# Mutations in a minibinder against TrpR YerC/YecD

The target was TrpR YerC/YecD from an Acidimicrobiia bacterium.

Target sequence: MTYQANDDWIESDTEALLESLVLLETSEEAAHFLRDLCTRRELTEMSKRWAVARLLDEGRSYRSISEETGASTATVTRIAQWLNHGTGGYRMMLDRAGGRPKT

Starting binder sequence: SKEEEEAREFAKNLIGLMEGNIKKEGWKNISKKEFNDYAKELRAYLKEEQGAISPEAARAALEEADKVIAELRKKWEAQ

Structure prediction before any mutation:
């Protein structure tokens, strides 16, 4: 996936997948859907990227993140690029996962 | 072009993050092999990422990466 910020890359099949993701209500539902949709390797790689993003947000050093997650330092740097200069998706989800509703 | 400028900025930011990491770890804590592998992996990432967009953007990103990696290598070797 590239860092492009517009919706030109979203085809009808991609849109359908994205809409399905927002219908998920629990982590158990997400686990079932993603396990059916993805290979174990794909899930492991996505899980690693999300873990790296969370650890970067905590201010952990790249070395400590690499040691904990098994991601290479280059991979950690790539995730940091998207966190700092991407589409804002990591930032949005990190904020929501922090459990701070604004109401 | 605007696309080429964005690709150069993407590459510059990526290598800037590499430099920031090396400084934080300590310049002397990165071996020559680790530096070279790090730079090589990031360059390969840029080639794949920008090459899917256009040949011109890919070339611009790699030119910028090679320039700033060379500058970073000089700083690192001067430590």
């Amino acid at each position: 996936m590239t860092y492009q910020a517009n919706d030109d890359w979203i085809e009808s099949d991609t849109e359908a997948l994205l809409e399905s993701l927002v219908l998920l209500e629990t982590s158990e539902e997400a686990a079932h859907f993603l396990r059916d949709l993805c290979t174990r390797r794909e899930l492991t790689e996505m899980s690693k990227r999300w873990a790296v993003a969370r650890l970067l947000d905590e201010g952990r050093s790249y070395r400590s993140i690499s040691e904990e997650t098994g991601a290479s330092t280059a991979t950690v740097t790539r995730i940091a690029q998207w966190l700092n200069h991407g589409t804002g998706g990591y930032r949005m989800m990190l904020d929501r996962a922090g459990g701070r509703p604004k109401t | 072009s605007k696309e080429e400028e964005e690709a150069r900025e993407f590459a510059k930011n990526l290598i800037g993050l590499m430099e920031g990491n090396i400084k934080k770890e300590g310049w002397k804590n990165i071996s020559k092999k680790e530096f070279n592998d790090y730079a090589k992996e990031l360059r390969a990432y840029l080639k794949e990422e920008q090459g899917a967009i256009s040949p011109e953007a890919a070339r611009a990103a790699l030119e910028e990466a090679d320039k700033v990696i060379a500058e970073l290598r000089k700083k690192w070797e001067a430590q």

All structures and binding outcomes were computed, and none has been tested by experiment.

1. In the starting binder, which served as the initial reference, asparagine 21 was mutated to glutamine and glutamate 49 to valine. Asn21 had rested against target Tyr62, while Glu49 had grazed target Tyr3 and Trp82. Predicted binding was far weaker. The binder could not be placed reliably on the target, leaving no contacts from which to judge either mutation.

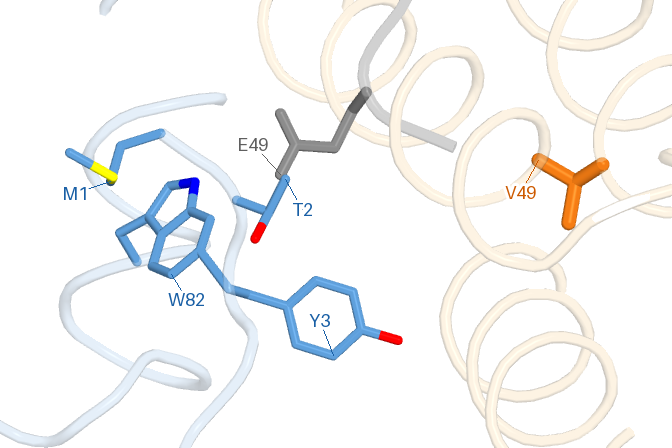
Glutamate 49 to valine, overlaid on the reference pose near target Tyr3 and Trp82, with the old side chain gray, the new one orange and target residues blue. These views use one predicted model apiece and draw its polar contacts as dashes; the text counts only contacts that most of the models share.

2. Glutamate 6 to arginine and alanine 7 to valine altered two positions in binder helix 1 that had no persistent contact with the target. The design ranked far below the reference. Its binding mode was uncertain. Valine is bulkier than alanine and less suited to helices, so it may have disturbed the binder's fold.

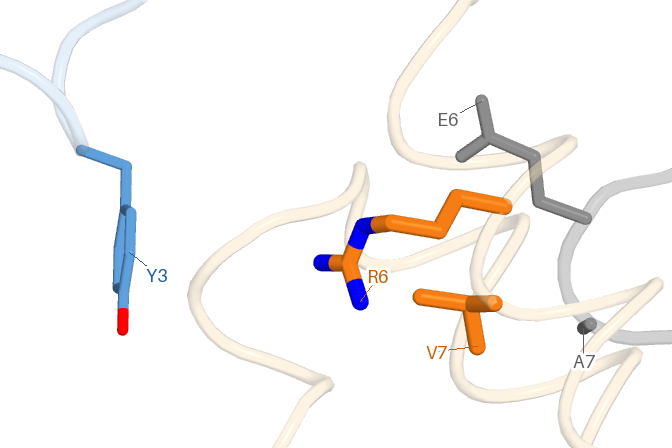
Glutamate 6 to arginine and alanine 7 to valine, with target Tyr3.

3. Asparagine 13 to threonine was paired with leucine 14 to asparagine in helix 1. Binder Asn13 had touched target His85, and Leu14 had lain against target Thr77 and Gln81. Predicted affinity fell sharply, and no dependable complex emerged. A short polar amide probably could not replace leucine's nonpolar packing on the target helix, although the threonine may have contributed.

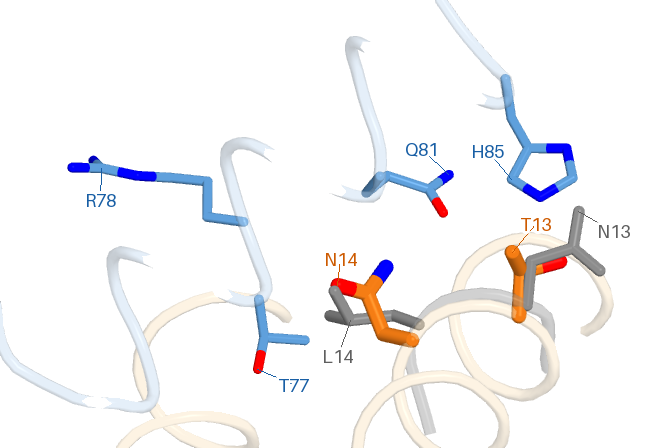
Leucine 14 to asparagine and asparagine 13 to threonine, with target Thr77, Arg78, Gln81 and His85.

4. Helix 2 received leucine 42 to glutamate and glutamate 49 to aspartate. Binder Leu42 had covered target Ala74 and Thr77, whereas Glu49 had lain at the fringe of the interface. This design was expected to be a much weaker binder. Its position on the target was unresolved, plausibly because burying a carboxylate against those small, uncharged side chains is costly.

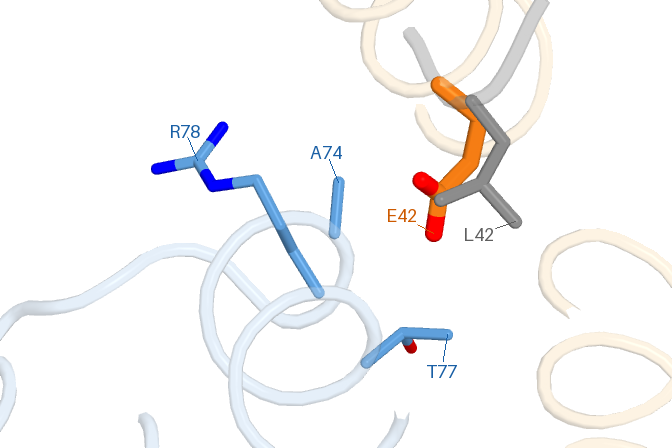
Leucine 42 to glutamate, with target Ala74, Thr77 and Arg78.

5. Leucine 14 and glutamate 41 were both mutated to arginine. Binder Leu14 had contacted target Thr77 and Gln81, and Glu41 had hydrogen-bonded to target Ser72 while touching Ala74. The design greatly underperformed the reference in silico and had no reliable placement. Long cationic side chains may have fitted poorly here, particularly near the positive charge of target Arg78.

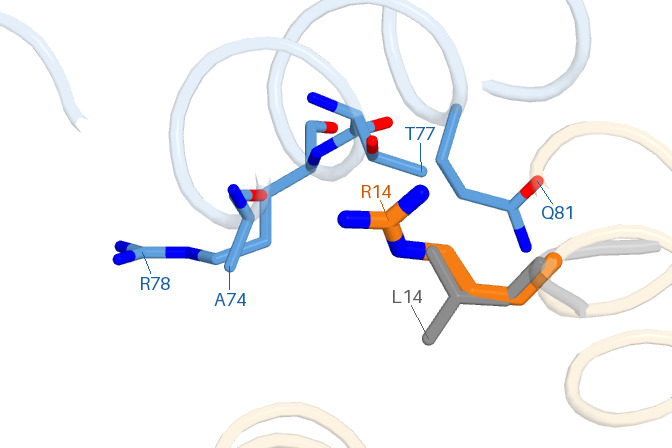
Leucine 14 to arginine, overlaid on the reference pose, with target Ala74, Thr77, Arg78 and Gln81.

6. Asparagine 13 to serine was combined with glutamate 25 to valine. Binder Asn13 had met target His85, and Glu25 had formed a salt bridge with target Arg63. Predicted binding was weaker. Ser13 hydrogen-bonded to target Gln81 and binder Tyr38 gained packing against target Thr77, but Val25 scarcely reached Arg63. The gains apparently did not offset the lost salt bridge and His85 contact.

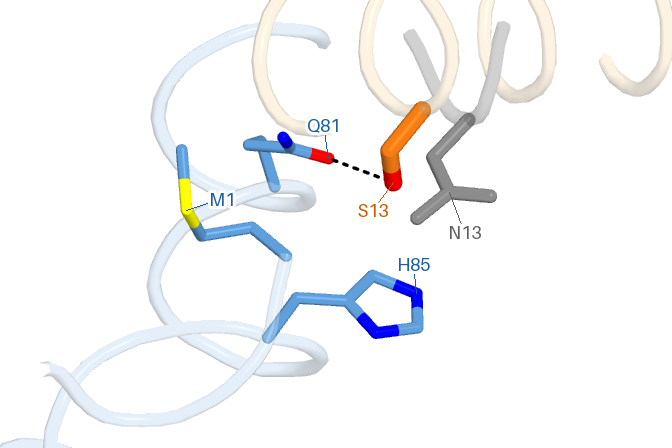
Asparagine 13 to serine, with target Met1, Gln81 and His85.

7. Tyrosine 45 and glutamine 50, in helix 2, were both mutated to phenylalanine. Binder Tyr45 had leaned on target Arg78 and hydrogen-bonded to target Trp82, while Gln50 had brushed target Tyr3. The design ranked higher and became the reference, so both mutations were carried forward. Phe45 kept the Arg78 contact without the hydrogen bond, Phe50 made no lasting target contact, and binder Leu14 gained a backbone hydrogen bond with target Gln81. The ring at position 45 thus seemed more useful than its hydroxyl, although neither mutation could be credited alone.

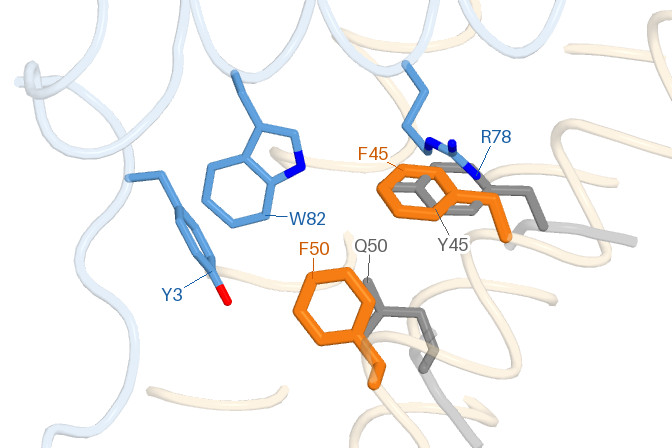
Tyrosine 45 to phenylalanine and glutamine 50 to phenylalanine, with target Tyr3, Arg78 and Trp82.

8. Leucine 17 to lysine and glutamate 25 to asparagine changed helix 1, where Leu17 had sat against target Ala80 and Gln81 and Glu25 had paired with target Arg63. Predicted affinity fell steeply. Lys17 kept leucine's partners and reached target Asn84, but the salt bridge disappeared, as did the backbone hydrogen bond of binder Leu14. These losses, and a charge placed over the methyl group of Ala80, were plausible causes.

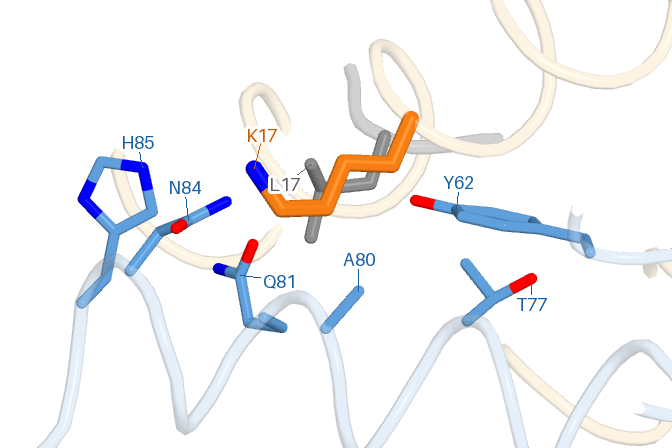
Leucine 17 to lysine, with target Ala80, Gln81, Asn84 and their neighbors.

9. Leucine 17 was mutated to histidine and glutamate 49 to isoleucine. Binder Leu17 had covered target Ala80 and Gln81, and Glu49 had made marginal contact with target Trp82. The design ranked far lower, with no trustworthy binding geometry. A rigid, polar imidazole may have suited this site less well than leucine, though its effect could not be separated from that of Ile49.

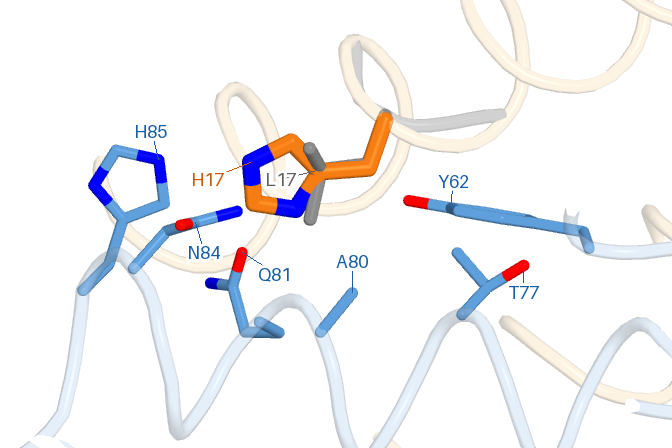
Leucine 17 to histidine, overlaid on the reference pose, with target Ala80, Gln81 and their neighbors.

10. Leucine 17 to phenylalanine and glutamate 25 to leucine replaced, respectively, the binder's partner for target Ala80 and Gln81 and its partner for target Arg63. Predicted binding was much weaker. Phe17 extended its contacts to target Asn84 and His85, and binder Leu14 reached target Arg78, but binder Asn13 lost His85. Leu25 still touched Arg63 without pairing with its charge. Broader packing apparently did not compensate for the missing salt bridge or for possible crowding by the ring.

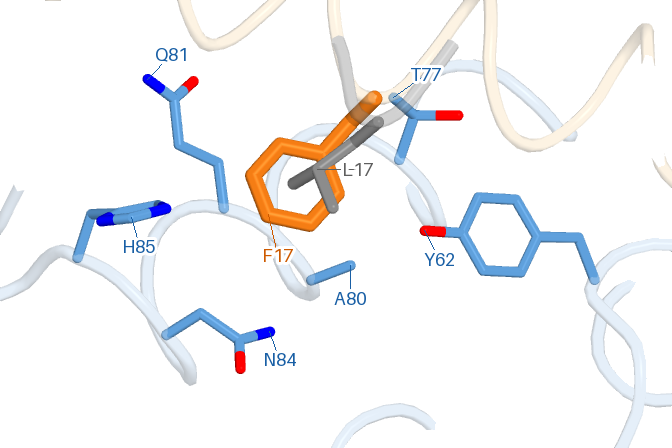
Leucine 17 to phenylalanine, with target Ala80, Gln81, Asn84 and His85.

11. Isoleucine 30 to valine, in a binder loop, accompanied tyrosine 38 to lysine in helix 2. Ile30 had skimmed target Arg63, while Tyr38 had spanned target Thr73, Ala74 and Thr77 and hydrogen-bonded to the last. The design underperformed by a wide margin in silico. No well-defined complex was obtained, probably because flexible, charged lysine could not reproduce the ring's broad contact, although the loop mutation was not excluded.

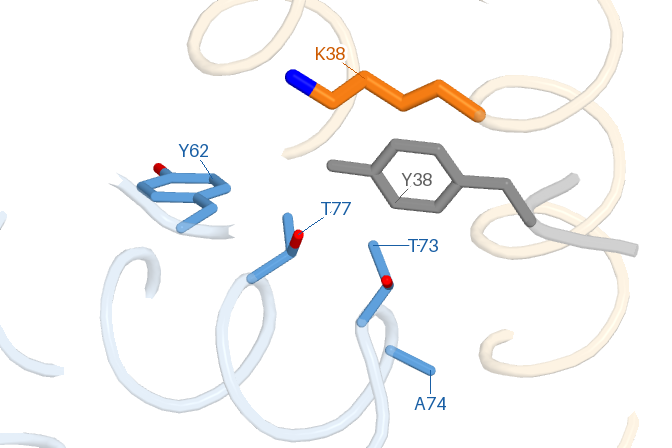
Tyrosine 38 to lysine, with target Tyr62, Thr73, Ala74 and Thr77.

12. Glutamate 41 was mutated to leucine and glutamate 49 to asparagine. Binder Glu41 had engaged target Ser72 and Ala74, and Glu49 had lightly touched target Trp82. Predicted affinity fell greatly. The binder shifted, bringing Leu41 against target Ala74 and Thr77 with a backbone hydrogen bond to Gln81, while binder Phe10 left target Gln81 and Trp82 for His85. The hydrogen bond to Ser72 may therefore have helped hold the binder in register.

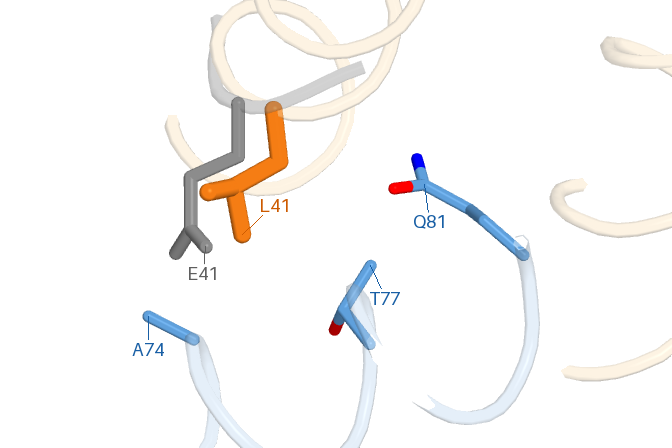
Glutamate 41 to leucine, with the old binder overlaid on the new pose beside target Ala74, Thr77 and Gln81.

13. Tyrosine 38 to arginine and isoleucine 53 to aspartate both lay in helix 2. Binder Tyr38 had covered target Thr73, Ala74 and Thr77, whereas Ile53 had no regular target partner. A far weaker binder was expected from this design, and its orientation remained undetermined. Arginine may have matched the uncharged patch poorly, and aspartate may also have destabilized the binder itself.

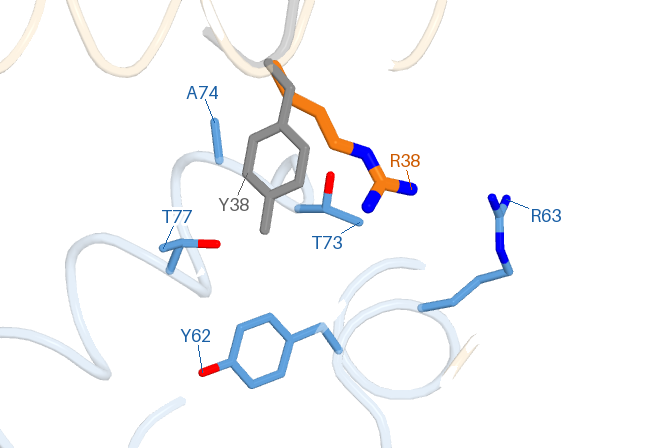
Tyrosine 38 to arginine, with target Tyr62, Arg63, Thr73, Ala74 and Thr77.

14. Asparagine 21 to phenylalanine was tested with tyrosine 38 to isoleucine. Binder Asn21 had adjoined target Tyr62, and Tyr38 had lain across target Thr73, Ala74 and Thr77. The pair ranked much lower than the reference. Phe21 touched both Tyr62 and Thr73, and binder Glu34 gained a salt bridge with target Arg63, but Ile38 retained only Thr73. Hydrophobicity at position 38 seemed insufficient without tyrosine's reach and hydrogen bond, though Phe21 may have shared responsibility.

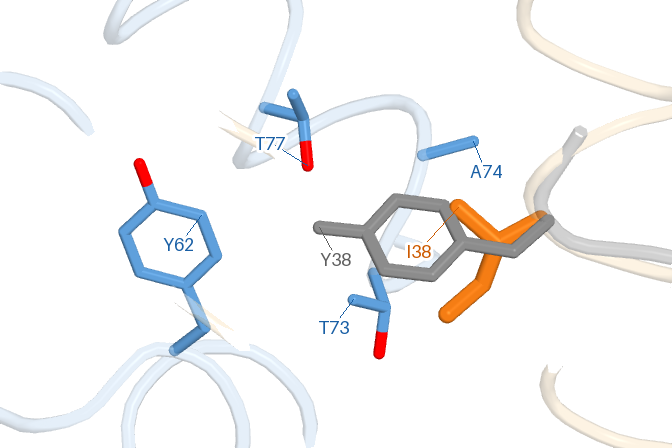
Tyrosine 38 to isoleucine, with target Tyr62, Thr73, Ala74 and Thr77.

15. Leucine 14 to alanine and tyrosine 38 to glutamate altered binder residues that had converged on target Thr77 from separate helices. Predicted binding was far weaker, and the modeled complex was too uncertain to interpret. Shortening the leucine and exchanging the ring for a carboxylate probably removed much of the nonpolar surface at the center of the interface.

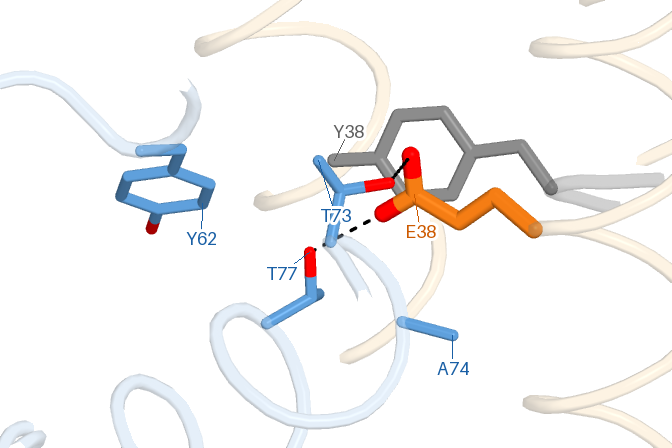
Tyrosine 38 to glutamate, with target Tyr62, Thr73, Ala74 and Thr77.

16. Glutamate 6 was mutated to lysine in helix 1, and valine 68 to leucine in helix 3. Neither binder residue had consistently touched the target. The design outperformed the reference in silico and replaced it, with both mutations retained. The new residues also lacked stable target contacts, so the interface did not explain the gain. Leucine's greater preference for helices, or altered surface charge, might have contributed. The tolerance of Lys6 also cast suspicion on Val7 in design 2.

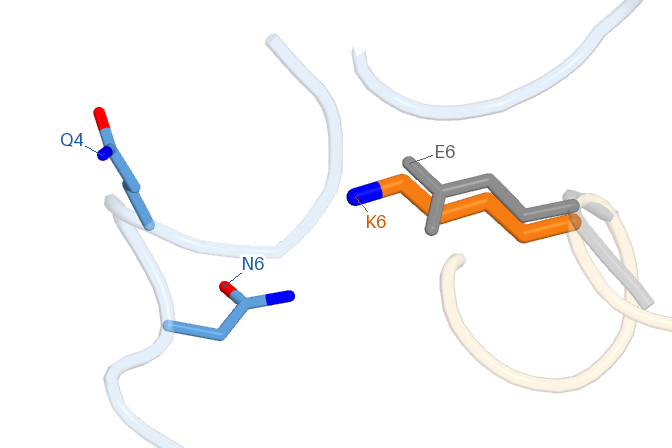
Glutamate 6 to lysine, with target Gln4 and Asn6.

17. Asparagine 21 to tyrosine was combined with alanine 61 to valine. Binder Asn21 had contacted target Tyr62, while Ala61 in helix 3 had no sustained target contact. Predicted affinity fell. Tyr21 nevertheless kept Tyr62, reached target Thr73 and hydrogen-bonded to target Arg63, and binder Leu17 gained contact with target Thr77. These added interactions did not account for the decline, which could have come from either mutation.

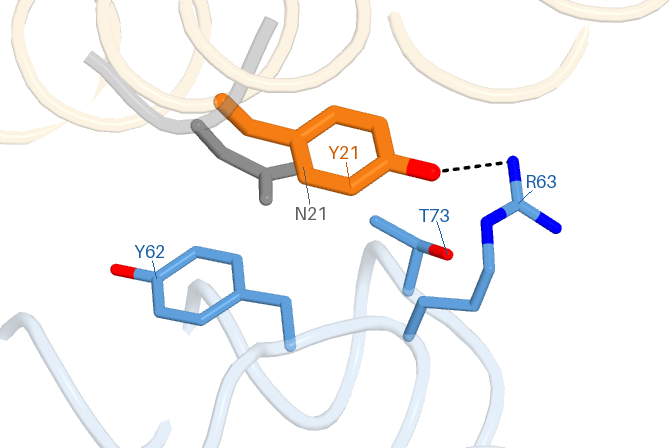
Asparagine 21 to tyrosine, with target Tyr62, Arg63 and Thr73.

18. Glycine 20 to lysine and asparagine 21 to tyrosine changed adjacent positions in helix 1, of which only Asn21 had a steady partner, target Tyr62. The design ranked lower. Lys20 found no lasting target contact, while binder Tyr21 and Leu17 made the same contacts as in design 17. The shared tyrosine was the likeliest cause of both declines, perhaps through its bulk, but it was never tested alone.

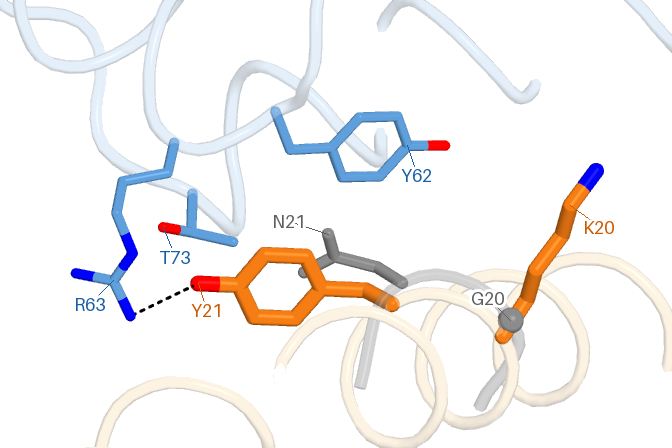
Asparagine 21 to tyrosine and glycine 20 to lysine, with target Tyr62, Arg63 and Thr73.

Design 16 was the best overall, ranking far above the starting binder with a confidently predicted interface. It carried glutamate 6 to lysine, tyrosine 45 to phenylalanine, glutamine 50 to phenylalanine and valine 68 to leucine.

Final binder sequence: SKEEEKAREFAKNLIGLMEGNIKKEGWKNISKKEFNDYAKELRAFLKEEFGAISPEAARAALEEADKLIAELRKKWEAQ

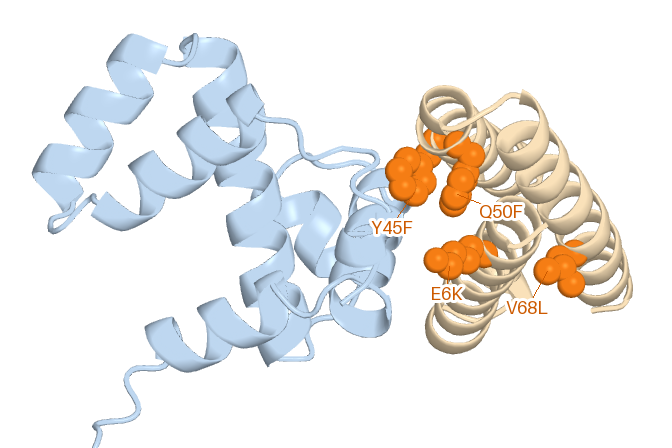
The final complex, with the target pale blue, the binder pale orange and side chains that differ from the start as orange spheres.

The predictions favored a nonpolar center laid across the target's helical surface from Thr73 to Gln81. On the binder, this meant leucines at positions 14, 17 and 42, a tyrosine at 38 that both packed against and hydrogen-bonded to target Thr77, and aromatic rings at 10, against target Gln81 and Trp82, and at 45, against target Arg78. The ring at 45 did not need a hydroxyl. Around this center, the preferred binder residues were polar: Glu25 for target Arg63, Glu41 for target Ser72, and compact asparagines at 13 and 21 for target His85 and Tyr62.

The predictions disfavored designs with charged or polar replacements for the central leucines, any tested substitute for Tyr38, larger residues at 17 or 21, or loss of the glutamate at 25 or 41. Because mutations always came in pairs, these positional preferences remained inferences. Additional contacts often accompanied weaker predicted binding, whereas the higher-ranked designs preserved the central packing and changed residues at the edge of the interface or away from it.